# Mutating a minibinder against a bacterial rhodanese domain-containing protein

Target sequence: MEHISADELHNRVANLSSEDLILDVRSPSEFNEGHIEGAQNTPHEEVTSEVDGLKTYKTVYVHCKMGGRAKMAAEALEGAGLENIVCVSDGGMQRWTDMGWPMVK

Starting binder: SRKEEKLREIREPHKKRFKALVGEEYLEYFEEVYKAISAYYFSDDSEKGKEIYEEVLEKQIEKIAKKVSSKEVRDFSNIMQRAFVMAKLAKESQ

A model of the two together, with the target as the first chain:
Amino acid sequence: MEHISADELHNRVANLSSEDLILDVRSPSEFNEGHIEGAQNTPHEEVTSEVDGLKTYKTVYVHCKMGGRAKMAAEALEGAGLENIVCVSDGGMQRWTDMGWPMVK
Amino acid sequence: SRKEEKLREIREPHKKRFKALVGEEYLEYFEEVYKAISAYYFSDDSEKGKEIYEEVLEKQIEKIAKKVSSKEVRDFSNIMQRAFVMAKLAKESQ
């Protein structure tokens, strides 16, 4: 599976289409404090319950706070048969916050 | 118009996703929420348009929840929220 940084995700978000999904695998409370607009929240422990829906996208970008949970979630999804994963494994919402990039609540 | 074409480009992938995950027999719920998304897209008052969309979505969720599983309600909600964000981003880029 492809691995990218938070900075690379930021470079891509303006050009994502209806065929793409940003999957935020942090806790609901972390998500509610601030997240990338349009992201779906599914905690990393629960991601395999969403595989059927995730398969309907061309590309699923999996991210978390710093990359660790995103790697775990991406591996679980790949093991469950999802093939269209881009793992944000270097940084995440911590980098997003540090850089002052746009977020919504 | 260019705006109408953009709304169609957003609608079709999400409509296809809805049919696959929730079911074509429930398409009236998708269409009702998408009317609100379209109204938001053409609105001069984006804040008010967003509030109306949120109210319509909540109402359609309540209705469809009586007919489908909790997973299918979640799929419906995720699909419509994604479609709304695509319309919002397109509106802001005008």
């Amino acid at each position: 599976m492809e691995h990218i940084s938070a900075d690379e995700l930021h470079n891509r978000v303006a050009n994502l289409s209806s065929e793409d999904l940003i999957l935020d695998v942090r806790s609901p409370s972390e998500f509610n404090e601030g997240h990338i607009e349009g992201a779906q929240n599914t905690p990393h422990e629960e991601v395999t319950s969403e595989v059927d829906g995730l398969k309907t996208y061309k590309t699923v970008y999996v991210h978390c706070k710093m990359g660790g949970r995103a790697k775990m979630a991406a591996e679980a999804l790949e093991g469950a048969g999802l093939e269209n994963i881009v793992c944000v494994s270097d940084g995440g919402m911590q980098r997003w916050t540090d850089m002052g990039w746009p977020m919504v609540k | 118009s260019r705006k109408e074409e953009k709304l169609r480009e957003i609608r079709e992938p999400h409509k296809k996703r809805f049919k696959a995950l929730v079911g074509e027999e429930y398409l009236e719920y998708f269409e009702e929420v998408y009317k609100a998304i379209s109204a938001y897209y053409f609105s001069d008052d984006s804040e008010k348009g967003k509030e109306i969309y949120e109210e319509v979505l909540e109402k359609q969720i309540e209705k469809i929840a009586k007919k489908v599983s909790s997973k299918e309600v979640r799929d419906f909600s995720n699909i419509m929220q994604r479609a709304f964000v695509m319309a919002k981003l397109a509106k802001e880029s005008q």

The site on the target includes a loop around Ser17 and Ser18, a loop carrying Glu37 and Gly38, and an acidic helix bearing Glu50, Asp52, Gly53 and Thr56, followed by Tyr57. The 94-residue binder faces it with helices 1 and 4.

All structures and binding effects here are computed, not measured in experiments. Each variant is made from, and compared with, the best design so far, called the reference.

## L21R

Leu21, in binder helix 1, packs against the target's Asp52, Gly53 and Thr56. What does arginine do here?

Prediction: A large loss, with no reliable pose. Despite the acids nearby, a snug nonpolar contact may matter more than charge.

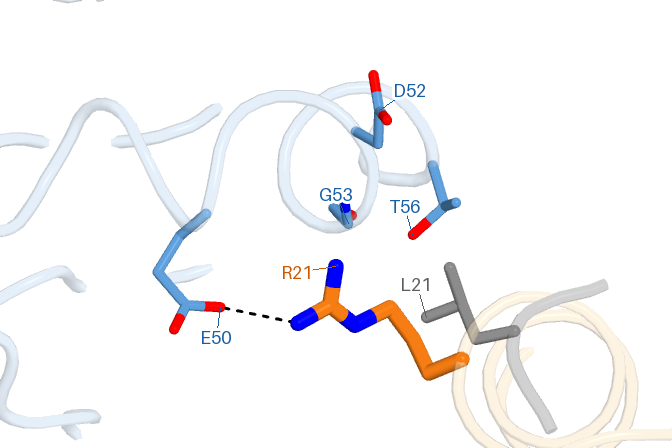
L21R beside target Glu50, Asp52, Gly53 and Thr56, with the old side chain gray, the new one orange and target residues blue. Here and below, any dashes link polar atoms that lie close in one sampled model; the text goes by what most predictions agree on, which may be fewer bonds.

## R17S

Arg17, in binder helix 1, hydrogen-bonds to the backbone of target Ser18 and Thr56 and to the Thr56 side chain, and packs against Thr56 and Tyr57. How does serine compare?

Prediction: The effect is strongly negative, and the binder cannot be placed confidently. Serine is probably too short to span these partners.

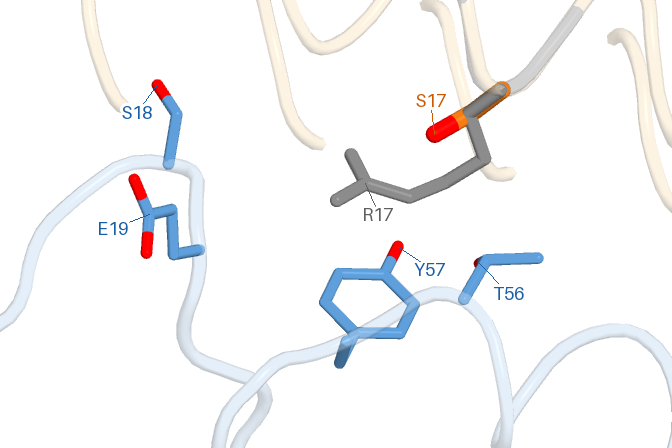
R17S, overlaid on the reference pose, with target Ser18, Thr56 and Tyr57.

## M86H

Met86, in binder helix 4, rests against the target's Ser17 and Ser18. What follows from a histidine?

Prediction: A loss, with an uncertain pose. A rigid polar ring may fit this loop less well than flexible, nonpolar methionine.

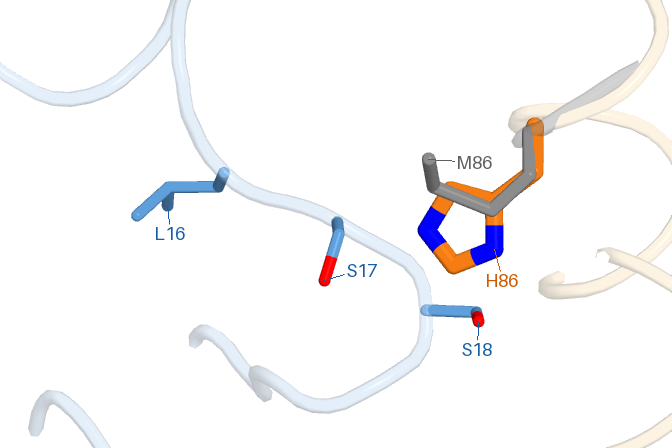
M86H beside target Leu16, Ser17 and Ser18.

## L21K

How does lysine fare in place of the binder's Leu21, against target Asp52, Gly53 and Thr56?

Prediction: The loss is large, and no dependable pose emerges. As with arginine, burying a charge here is probably costly.

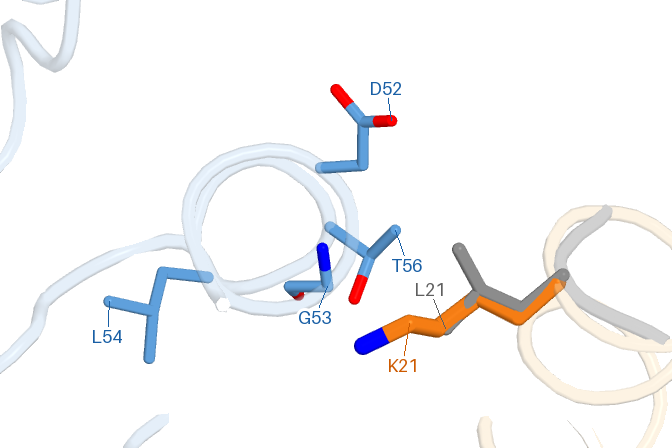
L21K, overlaid on the reference pose, with target Asp52, Gly53 and Thr56.

## R82K

Arg82, in binder helix 4, hydrogen-bonds to the backbone of target Ser17 and Asp20. What changes with lysine?

Prediction: A gain. Lys82 keeps the Asp20 bond and packs against Ser18, though the Ser17 bond is absent in this model. Its smaller charged tip may sit more easily against the loop. This variant becomes the reference.

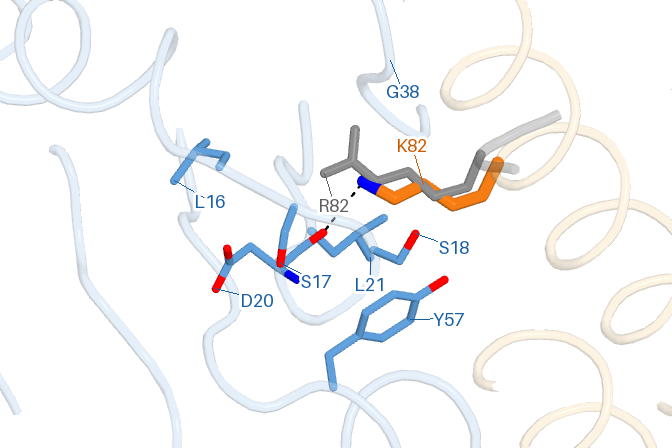
R82K among target residues including Ser17, Ser18 and Asp20.

## R17Y/D75E/K88R

Binder Arg17 links target Ser18, Thr56 and Tyr57. In binder helix 4, Asp75 lies near the like-charged Glu50 and Asp52, and Lys88 forms a salt bridge with Glu37. What if they become tyrosine, glutamate and arginine?

Prediction: Strongly negative, without a trustworthy pose. Both helix 4 mutations preserve charge, so losing Arg17 is the likeliest cause, though it is not isolated.

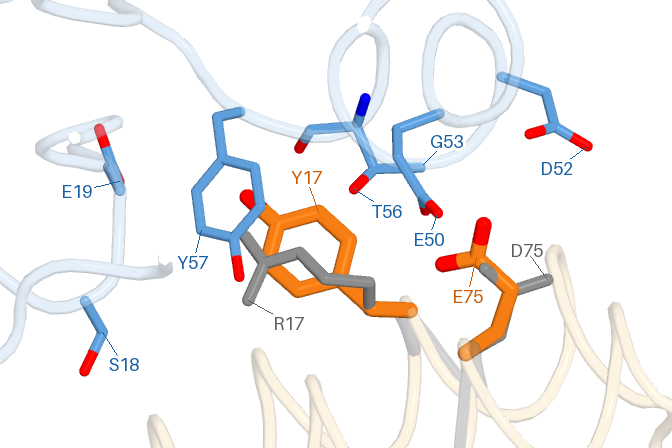
R17Y and D75E, overlaid on the reference pose, with target Ser18, Glu50, Asp52, Thr56 and Tyr57.

## K71Q

Lys71, in binder helix 4, forms a salt bridge with target Asp52. What is the effect of neutral glutamine?

Prediction: The effect is positive. Gln71 hydrogen-bonds to Glu50 instead. Exposed salt bridges often contribute little, which may be why this one can be traded away. The reference now carries K71Q and R82K.

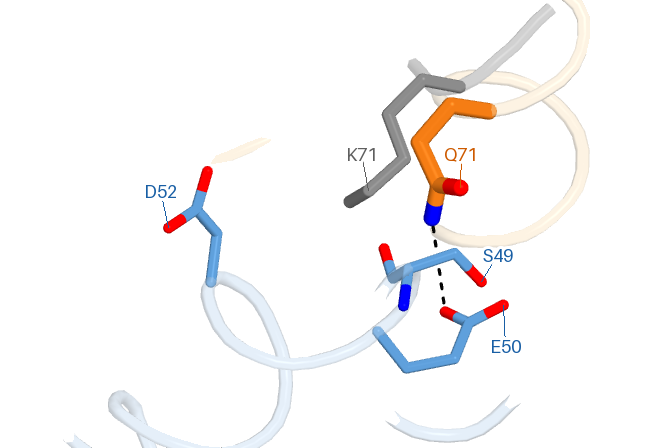
K71Q beside target Ser49, Glu50 and Asp52.

## R17A/Q71A/L89K

Binder Arg17 bonds to target Ser18 and Thr56, Gln71 bonds to Glu50, and Leu89 in helix 4 grazes Glu37. What comes of two alanines and a lysine?

Prediction: A large loss, with the pose unresolved. Alanine can supply none of the side-chain hydrogen bonds at 17 or 71, but the mutations' separate shares are unknown.

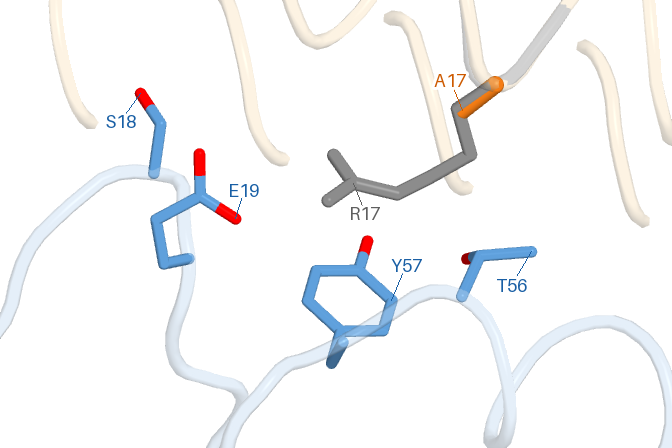
R17A, overlaid on the reference pose, with target Ser18, Thr56 and Tyr57.

## V85K

Val85, in binder helix 4, packs against target Gly38, next to Glu37. How does lysine do?

Prediction: The effect is strongly negative, leaving no convincing pose. Glycine offers mostly backbone to pack against, which probably suits an uncharged side chain better.

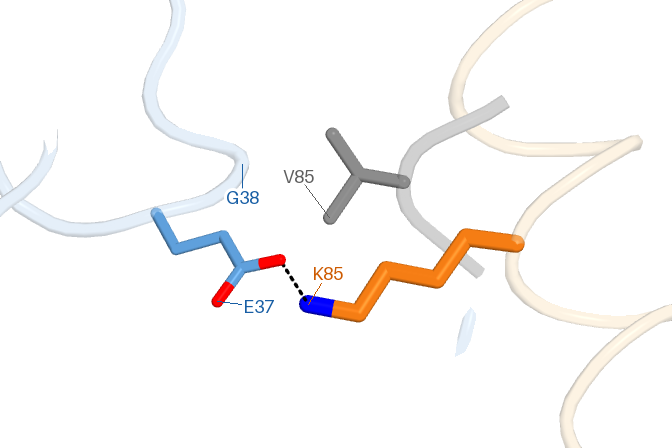
V85K beside target Glu37 and Gly38.

## R17V

What happens when valine replaces binder Arg17 among target Ser18, Thr56 and Tyr57?

Prediction: Another large loss, with placement in doubt. Valine offers nonpolar surface but lacks arginine's reach and hydrogen-bond donors, which appear essential.

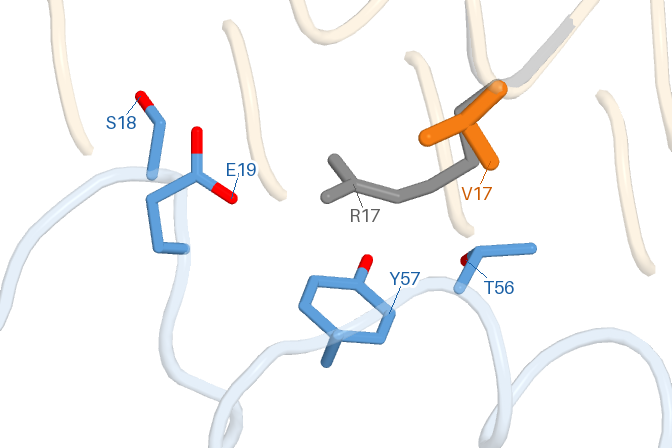
R17V, overlaid on the reference pose, with target Ser18, Thr56 and Tyr57.

## R11Y/P13V/S70K

Pro13, in binder helix 1, packs against target Ser18, while Arg11 (helix 1) and Ser70 (helix 4) make no lasting target contact. What results from tyrosine at 11, valine at 13 and lysine at 70?

Prediction: A gain. Val13 still packs against Ser18, and the other two stay clear of the target, so contacts do not explain it. Removing a proline may steady the helix, but no mutation can be credited alone. All three join the reference.

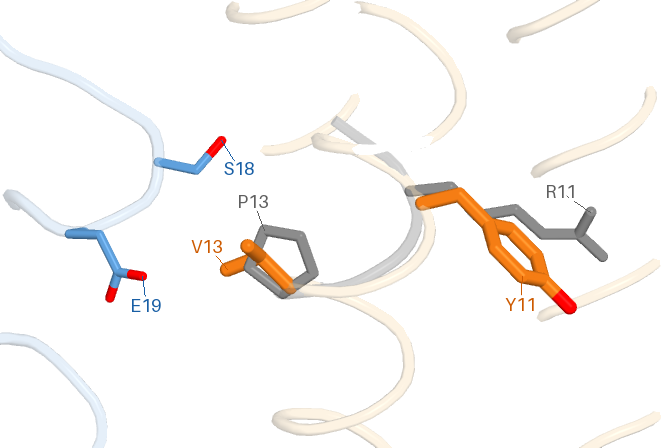
P13V and R11Y with target Ser18 and Glu19.

## L21H

Binder Leu21 covers target Asp52, Gly53 and Thr56. How does histidine compare?

Prediction: A large loss, and the model settles on no firm pose. Even a mostly neutral polar ring seems a poor substitute for leucine.

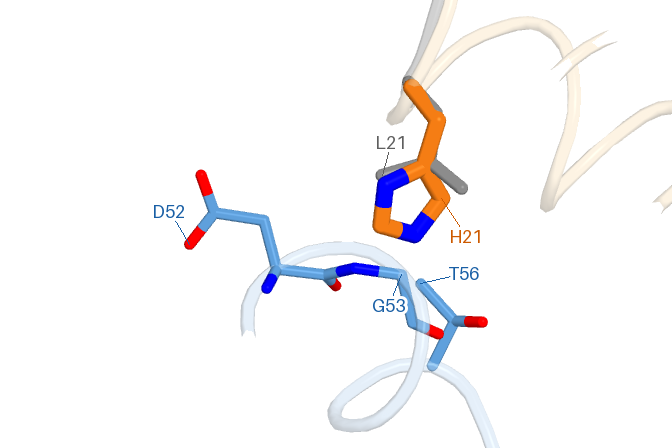
L21H, overlaid on the reference pose, with target Asp52, Gly53 and Thr56.

## A65S/D75F/Q81K

Binder Asp75 sits near the like-charged target Glu50, while Ala65 (helix 3) and Gln81 (helix 4) have no regular target partner. What do serine at 65, phenylalanine at 75 and lysine at 81 bring?

Prediction: Essentially no change. Phe75 packs against Gly53, Ser65 and Lys81 make no lasting contact, and binder Gln71 trades its Glu50 bond for one to the Ser49 backbone. Relieved repulsion may be minor or offset by the other changes. The reference stays.

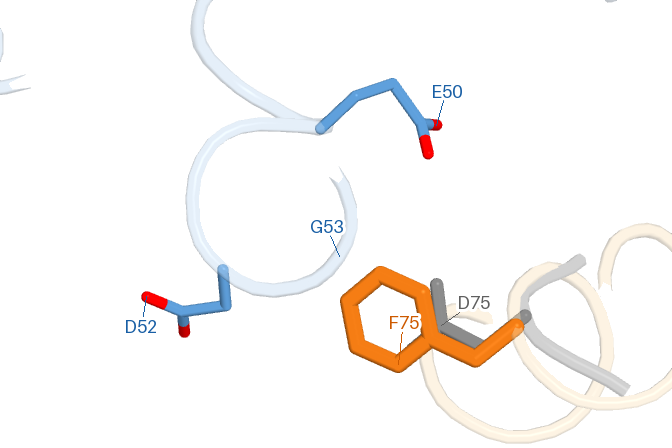
D75F beside target Glu50, Asp52 and Gly53.

## E72Q

Glu72, in binder helix 4, has no persistent target contact. What does glutamine change?

Prediction: The effect is neutral. Gln72 also stays away from the target, so this charge probably matters little. The mutation is not kept.

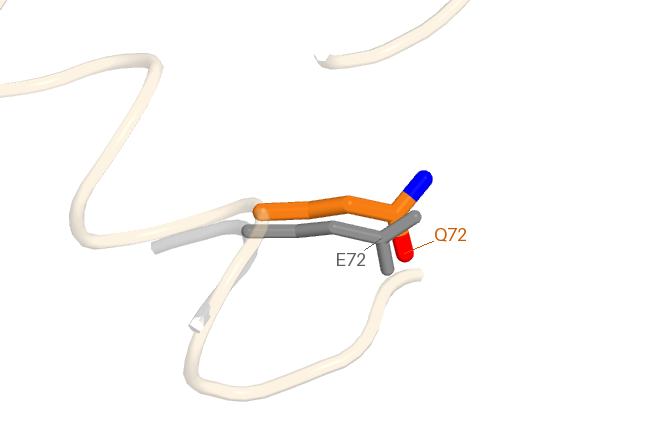
E72Q, with no target residue close enough to draw.

## M86N

Binder Met86 lies against target Ser17 and Ser18. How does asparagine fare?

Prediction: The loss is large. Asn86 touches only Ser18. Binder Lys82 gains packing against target Leu21 but loses its Ser17 backbone bond, present in the current reference. Binder His14 and Lys88 stop packing against Ser18 and Glu37, respectively. A shorter polar side chain seems to unsettle the surrounding interface.

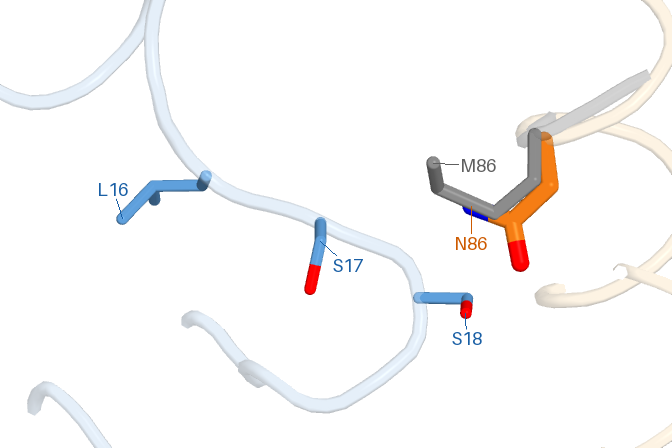
M86N beside target Leu16, Ser17 and Ser18.

## Q71K/V85Y/L89R

Binder Gln71 bonds to target Glu50, Val85 packs against Glu37 and Gly38, and Leu89 brushes Glu37. What follows from lysine, tyrosine and arginine, respectively?

Prediction: Little net change. Lys71 only skims Ser49 and Glu50, Tyr85 keeps valine's partners, and Arg89 bonds to the Leu16 backbone. Binder Glu92 is no longer near the like-charged Glu37. Gains and losses may cancel, and the reference is unchanged.

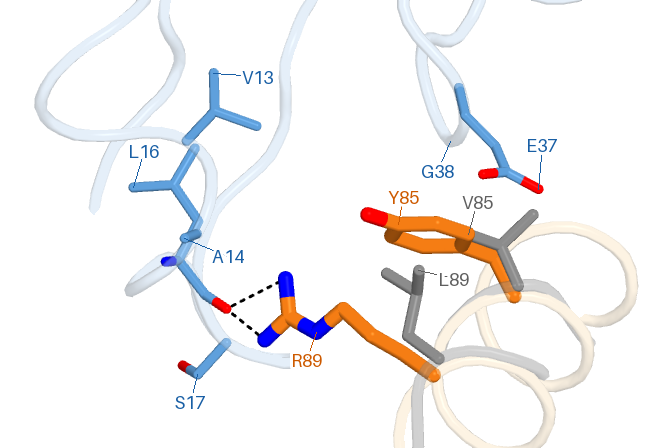
V85Y and L89R with target residues including Leu16, Glu37 and Gly38.

## I10M/L21F/K88P

In the binder, Ile10 of helix 1 grazes target Ser18, Leu21 covers Asp52, Gly53 and Thr56, and Lys88 packs and pairs with Glu37. What do methionine, phenylalanine and proline do?

Prediction: Strongly negative, and the pose shifts. Met10 packs against Ser18, Phe21 meets Gln40, Glu50, Gly53, Leu54 and Tyr57, and Pro88 loses Glu37. Binder Gln71 reaches Asn41 and Thr42, and Arg74 reaches Pro28. However, binder Val13 and His14 leave Ser18, and Arg17 stops packing against Thr56. The bulky ring may displace the binder, or proline may distort helix 4; the causes cannot be separated.

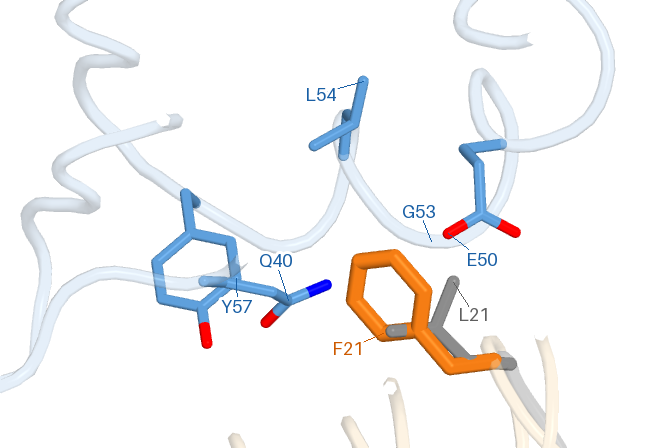
L21F, with the old binder overlaid on the new pose, beside target Gln40, Glu50, Gly53, Leu54 and Tyr57.

## The resulting design

The best design carries R11Y/P13V/S70K/K71Q/R82K. It shows a large predicted gain over the start, with a confidently modelled interface.

Final binder: SRKEEKLREIYEVHKKRFKALVGEEYLEYFEEVYKAISAYYFSDDSEKGKEIYEEVLEKQIEKIAKKVSKQEVRDFSNIMQKAFVMAKLAKESQ

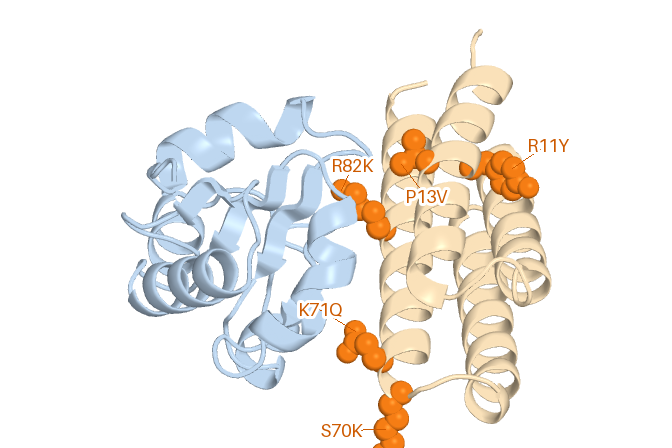
The final complex, with the target pale blue, the binder pale orange and side chains that differ from the start as orange spheres.

## What this target wants

In binder helix 1, the predictions favor arginine at 17, bridging target Ser18, Thr56 and Tyr57, and leucine at 21, packed over Gly53. Every variant replacing either shows a large predicted loss. Val13 and His14 add packing against Ser18.

In helix 4, they favor lysine at 82 and nonpolar methionine at 86 against the Ser17–Ser18 loop, glutamine at 71 near Glu50, and an uncharged residue at 85 over Gly38. Binder Arg74 and Lys88 form salt bridges with Glu50 and Glu37, and Asn78 packs against Gln40, though none is tested alone. Positions 72 and 75 appear more tolerant.

The predictions argue against polar replacements at 21 and 86, and against putting positive charge into the packing positions 21 and 85 just because target acids lie nearby.